Our target is a transcription elongation factor GreA/GreB C-terminal domain-containing protein from Marinobacter, and our binder is a small helical protein. Both the structures and the binding outcomes here are computed from modelled complexes of the two; nothing has been measured.

Target sequence: MMMDAGFHLGSRDIDTLNAKLGRIYRNPVAPPENTARIDSTVTLINCLDSSVLTFRLTDDSDCPEAGKGDVCIGSPFGLALLGTRPGSVVKLGTSNEEGHAVVLKVENTAHQS

Starting design: SSLYESIRDVIESLARQPAVPRETIEILRMALEVYREGGEPEVLMALRPMLRKIVRMFKRRGIPVPPKRVRLLRAMRREIRREERRRRRRAAQ

Predicted structure:
């Protein structure tokens, strides 16, 4: 049976990743300060059961802290979180039964500007 | 008055109830703020089940539930349905 979580991105997803990174890091107009980026902590609520999930976005695919809250931007779910803001809707996992979540909070460690 | 204000008032009345966990109140307040800023129906989809679980817990424990909380749950469902209809119409062109 399949036990693979699907950790790689296809070419269209790589294009999406590059576009999101460009919009966040290389756009002359800076994104809102609560936009999810590398090292952001993202808090979500599941729309079906109202459970709360918290993840930290990382660009380090070699060291996932399994279920402990690190999600790589190179994974399908991490890519979906990248560039989100409070109010963004994301799909949970790879199956339709897993449903959707709403981003409640994006914490960046940035200091005041 | 608005749906936001009705949700806020219910959340703050629940915040005074010791039967409601503090973590739950904090999550409700975060979601309410997200709703205030964006108005997305998905936020209502997440909020309504939490509030409904609290109402059901109160009923199970015999804690009185003011009618305004039940009316709020119905109003939230109506707004969710209204927004879903709007989205289908826009998608159909």

How does the starting design sit? Two of its helices lie across target strands and the loops beside them. From helix 2, I27 rests on the target's V52, M30 on K105, and V34 on P86 and L104. From helix 3, E42 leans on V89, A46 touches I45 and makes a backbone hydrogen bond to S50, M50 covers I45 and S50, and the K53 side chain hydrogen-bonds to the backbone of D49. Each variant below changes the running best, which at first is this design.

Q: M45 sits in the binder's helix 3. What happens with M45G?

A: The variant underperforms the running best in silico, so the starting design stays. M45 only grazes the target's C47, and G45 grazes C47 and S50. The contacts hardly explain the drop; the loss of a large nonpolar side chain may contribute.

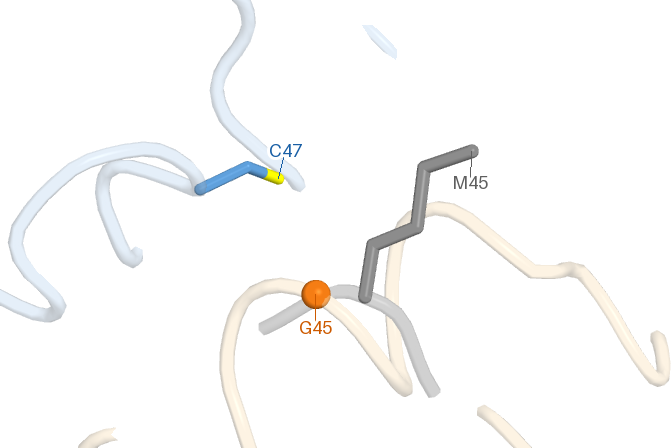
Close-up of M45G beside the target's C47, with the old side chain gray, the new one orange and the target blue. Throughout, dashed lines are the polar contacts of just the one model drawn; only those that persist from model to model count as bonds in the text.

Q: Now take G38H/M50R, one mutation in helix 2 and one in helix 3. Does the pair help?

A: The modelled interaction gets stronger, and this variant becomes the running best. G38 has no steady contact, whereas the H38 side chain hydrogen-bonds to the backbone of the target's P86 and rests on G87. M50 covers I45 and S50; R50 gives up I45 but bonds to S50 through both its side chain and its backbone. E42 also gains C47, and V43 gains V102. Added polar bonding probably helps, though the two mutations are not separated.

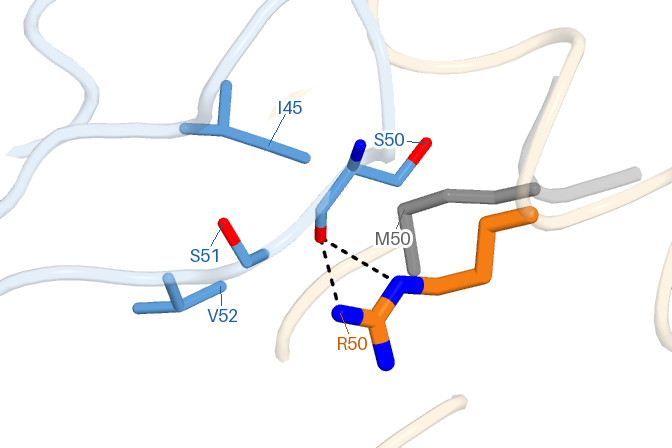
Close-up of M50R, with the target's I45, S50, S51 and V52.

Q: What does E40S/E42M/A46S/P49A do, with one mutation in a loop and three in helix 3?

A: It is predicted to weaken binding greatly, and the running best stands. S40 loses a slight touch on the target's G87. M42 keeps C47 and V89 and adds H100, while S46 keeps I45 but loses C47 and its backbone bond to S50. A49 touches only S50, where P49 also brushed C47, L48 and D49. R50 loses its backbone bond to S50. Removing the negative charge at 42 may matter, but four mutations came together.

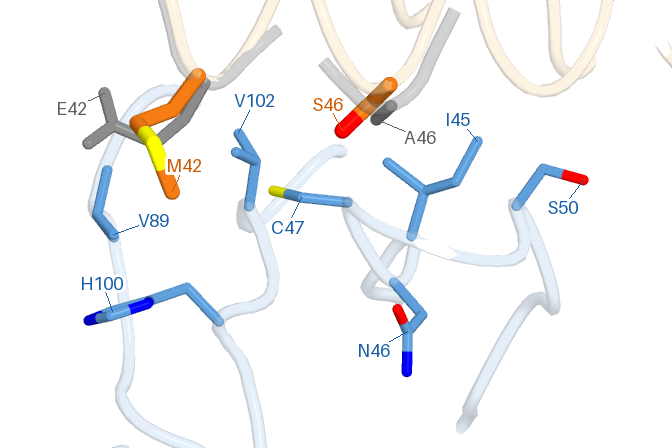
Close-up of E42M and A46S, with target residues including I45, C47, V89 and H100.

Q: Consider M30F/A31K in helix 2 joined to R50Q/K53V in helix 3. Better or worse?

A: This variant far underperforms in silico and is set aside. In the running best, M30 rests on the target's K105, A31 grazes L104, R50 bonds to S50, and K53 bonds to the backbone of D49. The model finds no dependable placement for the variant, so its new contacts cannot be read. Losing the positive charges at 50 and 53 may contribute, but nothing isolates them.

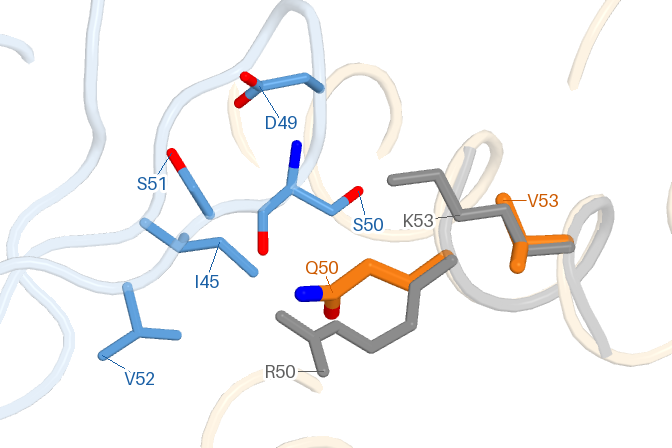
Close-up of R50Q and K53V laid onto the earlier pose, with the target's I45, D49, S50, S51 and V52.

Q: P49 lies in helix 3. What if it alone becomes tryptophan, P49W?

A: Predicted binding is sharply diminished, and the running best is unchanged. P49 lightly touches the target's C47, L48, D49 and S50. With W49 the modelled complex is no longer settled enough to show contacts. The large aromatic side chain is probably too bulky for this close-fitting spot.

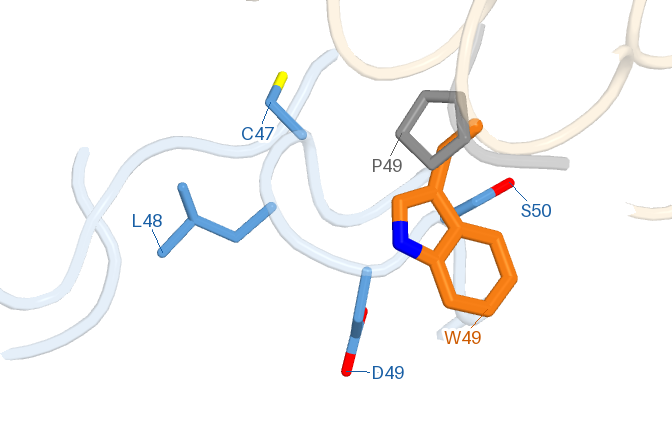
Close-up of P49W, with the target's C47, L48, D49 and S50.

Q: V70 is in helix 4. Does V70L change anything?

A: The variant performs about the same in silico, so the running best is kept. Neither V70 nor L70 has a steady contact with the target. A small change in nonpolar bulk away from the interface would be expected to matter little.

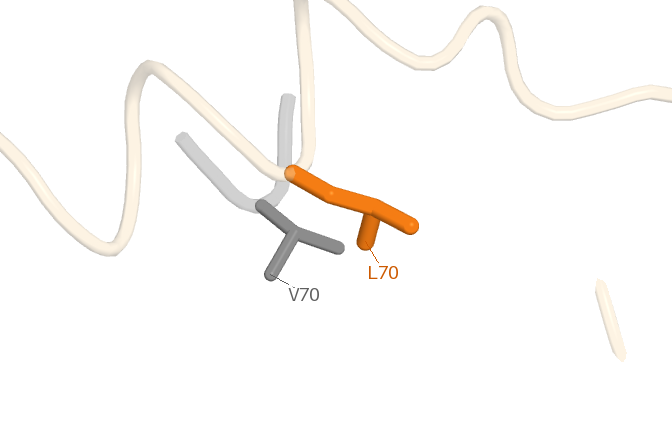
Close-up of V70L, where no target residue is near enough to be drawn.

Q: What about M30Q/A31S in helix 2 with A46R/R50A in helix 3?

A: The modelled interaction gets far weaker, and the variant is not carried forward. Before the change, M30 rests on the target's K105, A31 grazes L104, A46 sits on I45 and C47 with a backbone bond to S50, and R50 also bonds to S50. Afterwards no reliable arrangement emerges. A large charged side chain at 46 may crowd the target, although the other mutations could share the blame.

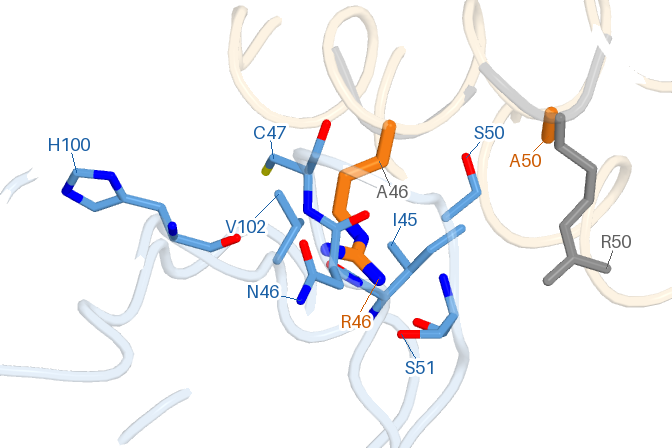
Close-up of A46R and R50A laid onto the earlier pose, with target residues including I45, C47 and S50.

Q: Suppose E40S in the loop joins E42I/V43F/A46V in helix 3. What follows?

A: It is predicted to diminish binding severely, so the running best remains. E40 grazes the target's G87, E42 leans on C47 and V89, V43 covers V102, and A46 touches I45 and C47 while its backbone bonds to S50. The variant's pose is too uncertain to say what replaces these. Extra bulk at 43 and 46 is one possible cause, but the group cannot be untangled.

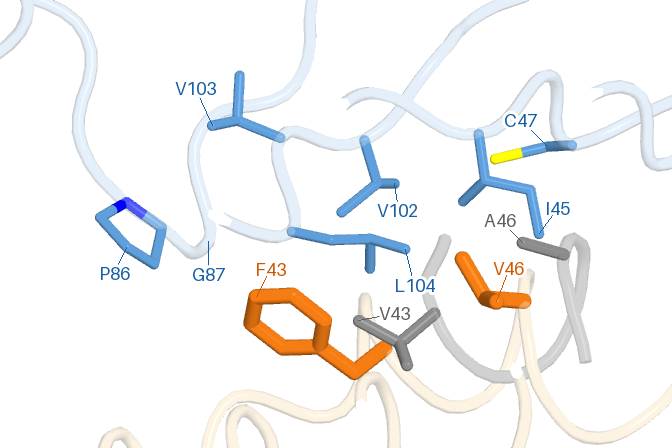
Close-up of A46V and V43F, with target residues including I45, C47, V102 and L104.

Q: Four helix 3 positions change in E42D/V43M/R50Q/K53R. How does the swap fare?

A: The variant underperforms the running best in silico and is dropped. D42 keeps the target's V89 but loses C47. M43 holds V102 and adds L104. Q50 keeps its side-chain bond to the backbone of S50 but not its own backbone bond, and R53 still bonds to the backbone of D49. E40 gains V89. The shorter side chain at 42 may explain the lost C47 contact, but not necessarily the whole result.

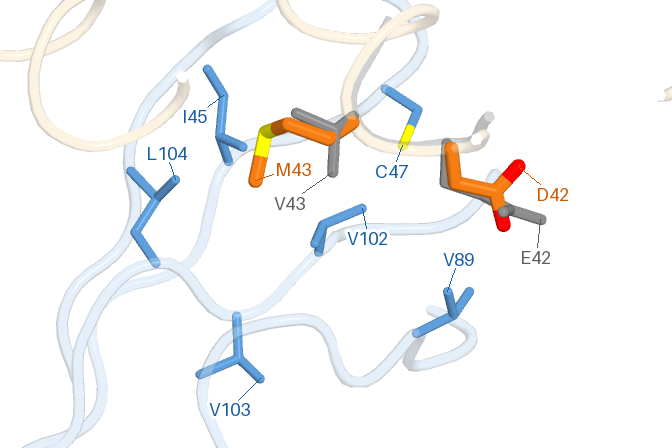
Close-up of E42D and V43M, with target residues including C47, V89, V102 and L104.

Q: Next comes A31P/E42G, in helices 2 and 3. What does the model say?

A: Binding is predicted to weaken, and the running best holds. The binder shifts on the target. P31 now rests on L104, but G42 only skims G87, V89 and V102, where E42 leaned on C47 and V89. E40 and V43 reach G87 and M45 reaches V89, while M30 loses K105 and H38 loses both P86 and G87. Glycine's missing side chain may leave position 42 underfilled, though P31 changed too.

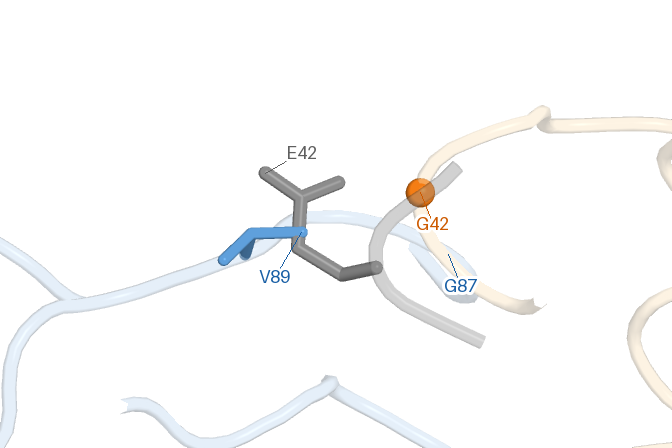
Close-up of E42G, with the old binder laid onto the new pose and the target's G87 and V89.

Q: R29E/H38A in helix 2, E40Y in the loop and F58L in helix 3 come together. Gain or loss?

A: A large loss: the variant far underperforms in silico and is left behind. A38 has neither the hydrogen bond to the backbone of the target's P86 nor the contact with G87 that H38 provides. Y40 still only grazes G87, and positions 29 and 58 have no steady target contact before or after. Alanine's small nonpolar side chain cannot replace histidine's bond, a likely but unisolated factor.

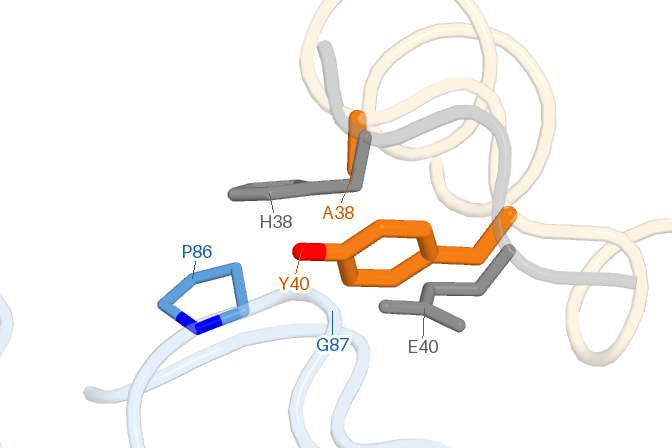
Close-up of H38A and E40Y, with the target's P86 and G87.

Q: What becomes of the complex with A31K/V34T in helix 2 and E42K/A46M in helix 3?

A: The modelled interaction gets much weaker, and the running best does not change. A31 grazes the target's L104, V34 covers P86 and L104, E42 leans on C47 and V89, and A46 sits on I45 and C47 with a backbone bond to S50. None of this can be traced in the variant, whose placement is unreliable. Methionine may be too large at 46, but this test does not prove it.

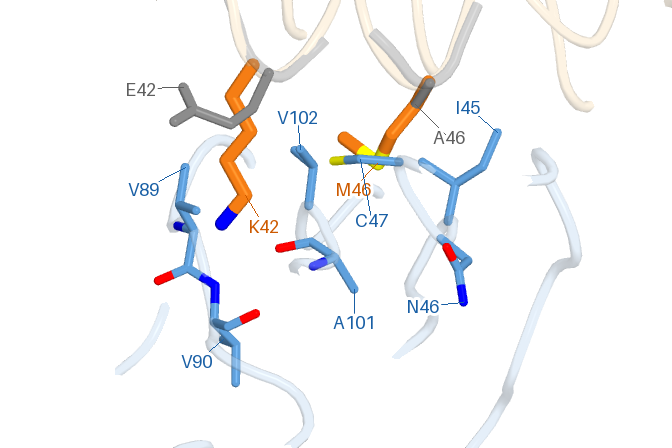
Close-up of A46M and E42K laid onto the earlier pose, with target residues including I45, C47, V89 and V102.

Q: Keep E42K/A46M, but pair them with A31I/V34G. Does the outcome differ?

A: No, predicted binding again falls steeply, and the variant is discarded. The same contacts are at stake, and again the model gives no trustworthy pose. Glycine at 34 removes the nonpolar side chain that covers the target's P86 and L104, which may add to the harm. The shared mutations at 42 and 46 remain equally plausible culprits.

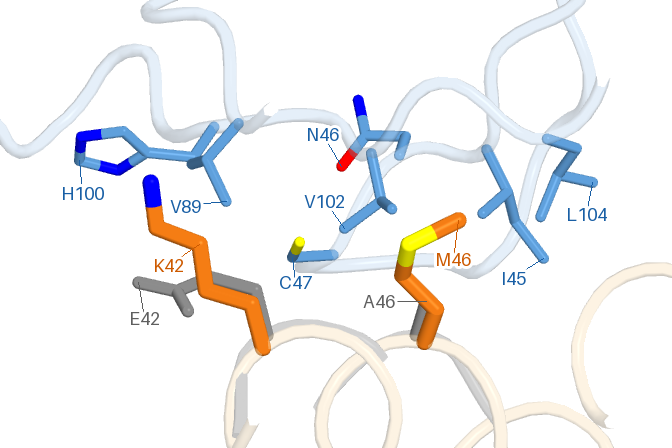
Close-up of A46M and E42K laid onto the earlier pose, with target residues including I45, C47, V89 and L104.

Q: Return to position 49 in helix 3, now with P49A alone. What is the effect?

A: The mutation is predicted to strengthen binding, and the variant becomes the running best. A49 still brushes the target's L48, D49 and S50, but not C47. E40 gains V89 and the R50 side chain gains a bond to S50, while V34 loses P86 and both A46 and R50 lose their backbone bonds to S50. This mixed ledger does not settle the cause; alanine's small size may simply suit the spot.

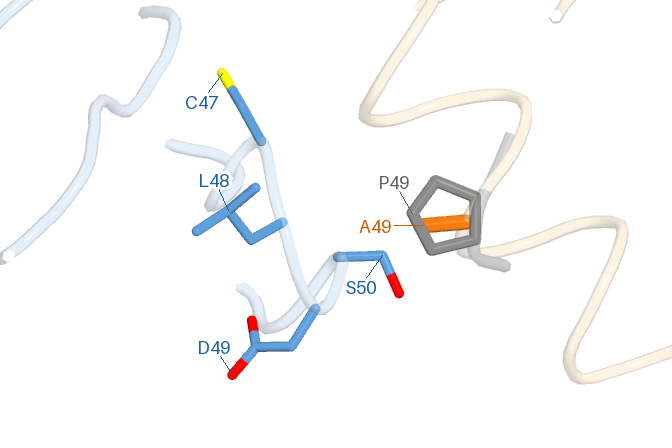
Close-up of P49A, with the target's C47, L48, D49 and S50.

Q: K53V now stands alone in helix 3. How does it do?

A: It underperforms in silico, so the running best stays. The K53 side chain hydrogen-bonds to the backbone of the target's D49; V53 merely grazes S50. Valine's nonpolar side chain cannot form that bond, which probably accounts for at least part of the loss.

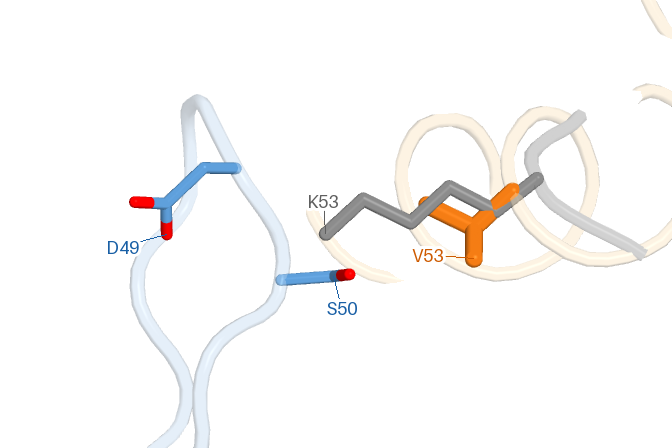
Close-up of K53V, with the target's D49 and S50.

Q: What does Q17N/P21S/E40L/V43I bring, with three loop mutations and one in helix 3?

A: The variant outperforms its predecessor in silico and becomes the running best. L40 rests on the target's G87 where E40 leaned on V89, I43 keeps V102, and M30 gains L104. Positions 17 and 21 have no steady contact before or after. More nonpolar surface at 40 and 43 may help, but credit cannot be divided among the four.

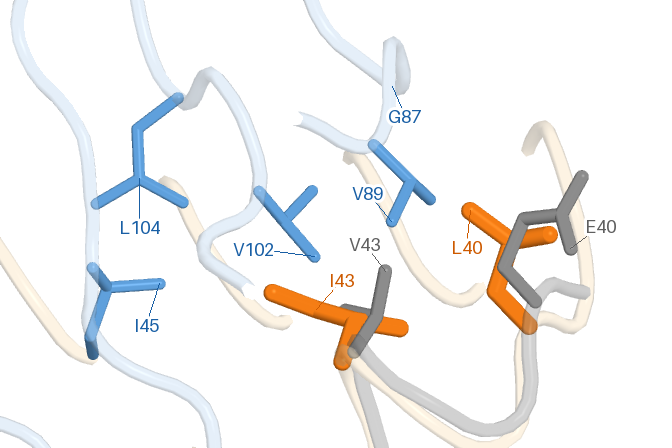
Close-up of E40L and V43I, with target residues including G87, V89, V102 and L104.

Q: Try A31P in helix 2 with E42T/I43M/A46K in helix 3. What results?

A: Predicted binding drops heavily, and the running best is retained. A31 grazes the target's L104, E42 leans on C47 and V89, I43 covers V102, and A46 rests on I45. The variant yields no clear pose in which to follow them. A long, charged lysine may fit poorly at 46, though the other three mutations also stay under suspicion.

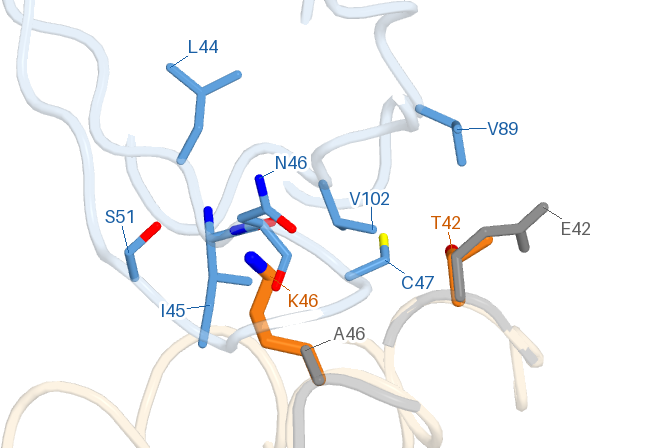
Close-up of A46K and E42T laid onto the earlier pose, with target residues including I45, C47, V89 and V102.

Q: Both mutations of E42T/R50Y are in helix 3. What can we expect?

A: The variant is predicted to bind far more weakly and is not adopted. T42 keeps the target's V89 but loses C47. Y50 touches I45 and S50 and makes a backbone bond to S50, but the arginine's side-chain bonds are gone. V34 gains P86, while M30 loses L104, M45 loses C47, and K53 trades its bond to D49 for contact with S50. Tyrosine's lack of positive charge may hurt, alongside E42T.

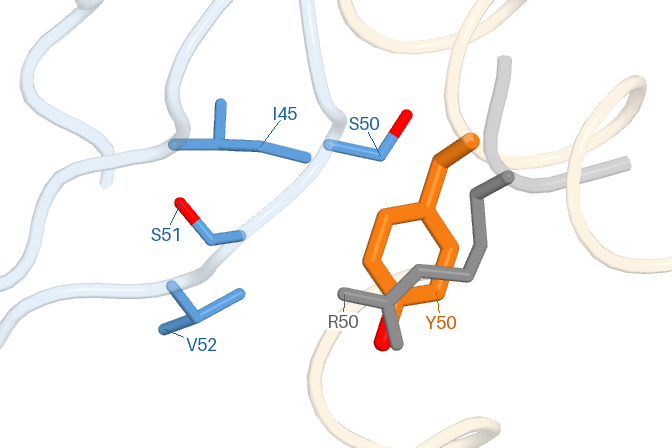
Close-up of R50Y, with the target's I45, S50, S51 and V52.

Q: And if R50Y is paired with A49S instead?

A: This variant also far underperforms in silico, leaving the running best in place. S49 brushes the target's L48 and S50 but no longer D49. Y50 rests on I45 and S50 without the arginine's side-chain bonds, and K53 gains a bond to S50. An aromatic side chain again seems a poor substitute for a charged one, though A49S may contribute.

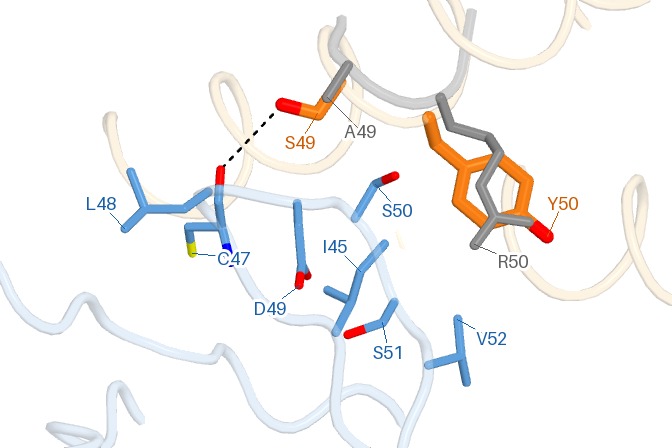
Close-up of R50Y and A49S, with target residues including I45, L48, D49 and S50.

The overall best is therefore the Q17N/P21S/E40L/V43I variant, which also carries G38H, M50R and P49A. It is predicted to bind far better than the starting design.

Final design: SSLYESIRDVIESLARNPAVSRETIEILRMALEVYREHGLPEILMALRARLRKIVRMFKRRGIPVPPKRVRLLRAMRREIRREERRRRRRAAQ

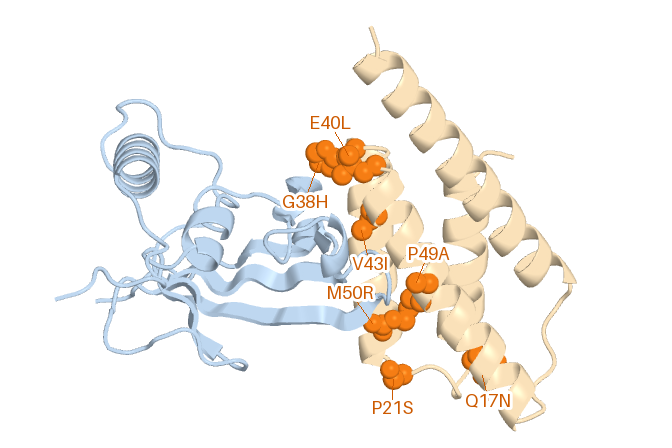
The whole final complex, with the target pale blue, the binder pale orange and the side chains that differ from the start as orange spheres.

What does this target want from a binder? The predictions favor polar side chains that reach its backbone: K53 toward D49, R50 toward S50, and H38 toward P86. Only the lysine is tested alone. Every replacement of R50 loses, always in company, as does H38A. Position 49 favors a small residue: alanine alone helps, while tryptophan alone does great harm.

Nonpolar side chains suit the strands: I27 on V52, M30 on L104 and K105, V34 on L104, and I43 on V102. I27 is never varied, and the evidence for the rest comes from grouped mutations. L40 on G87 belongs to a winning group, so leucine is at least tolerated there. M45 merits keeping, since glycine alone weakens predicted binding.

E42, against C47 and V89, and A46, against I45, are best left alone: every variant that changes either one loses, though never in isolation. The safest course is to avoid bulk at 49, a nonpolar swap at 53, and larger side chains at 46. Whether the final design truly binds remains unknown until it is tested.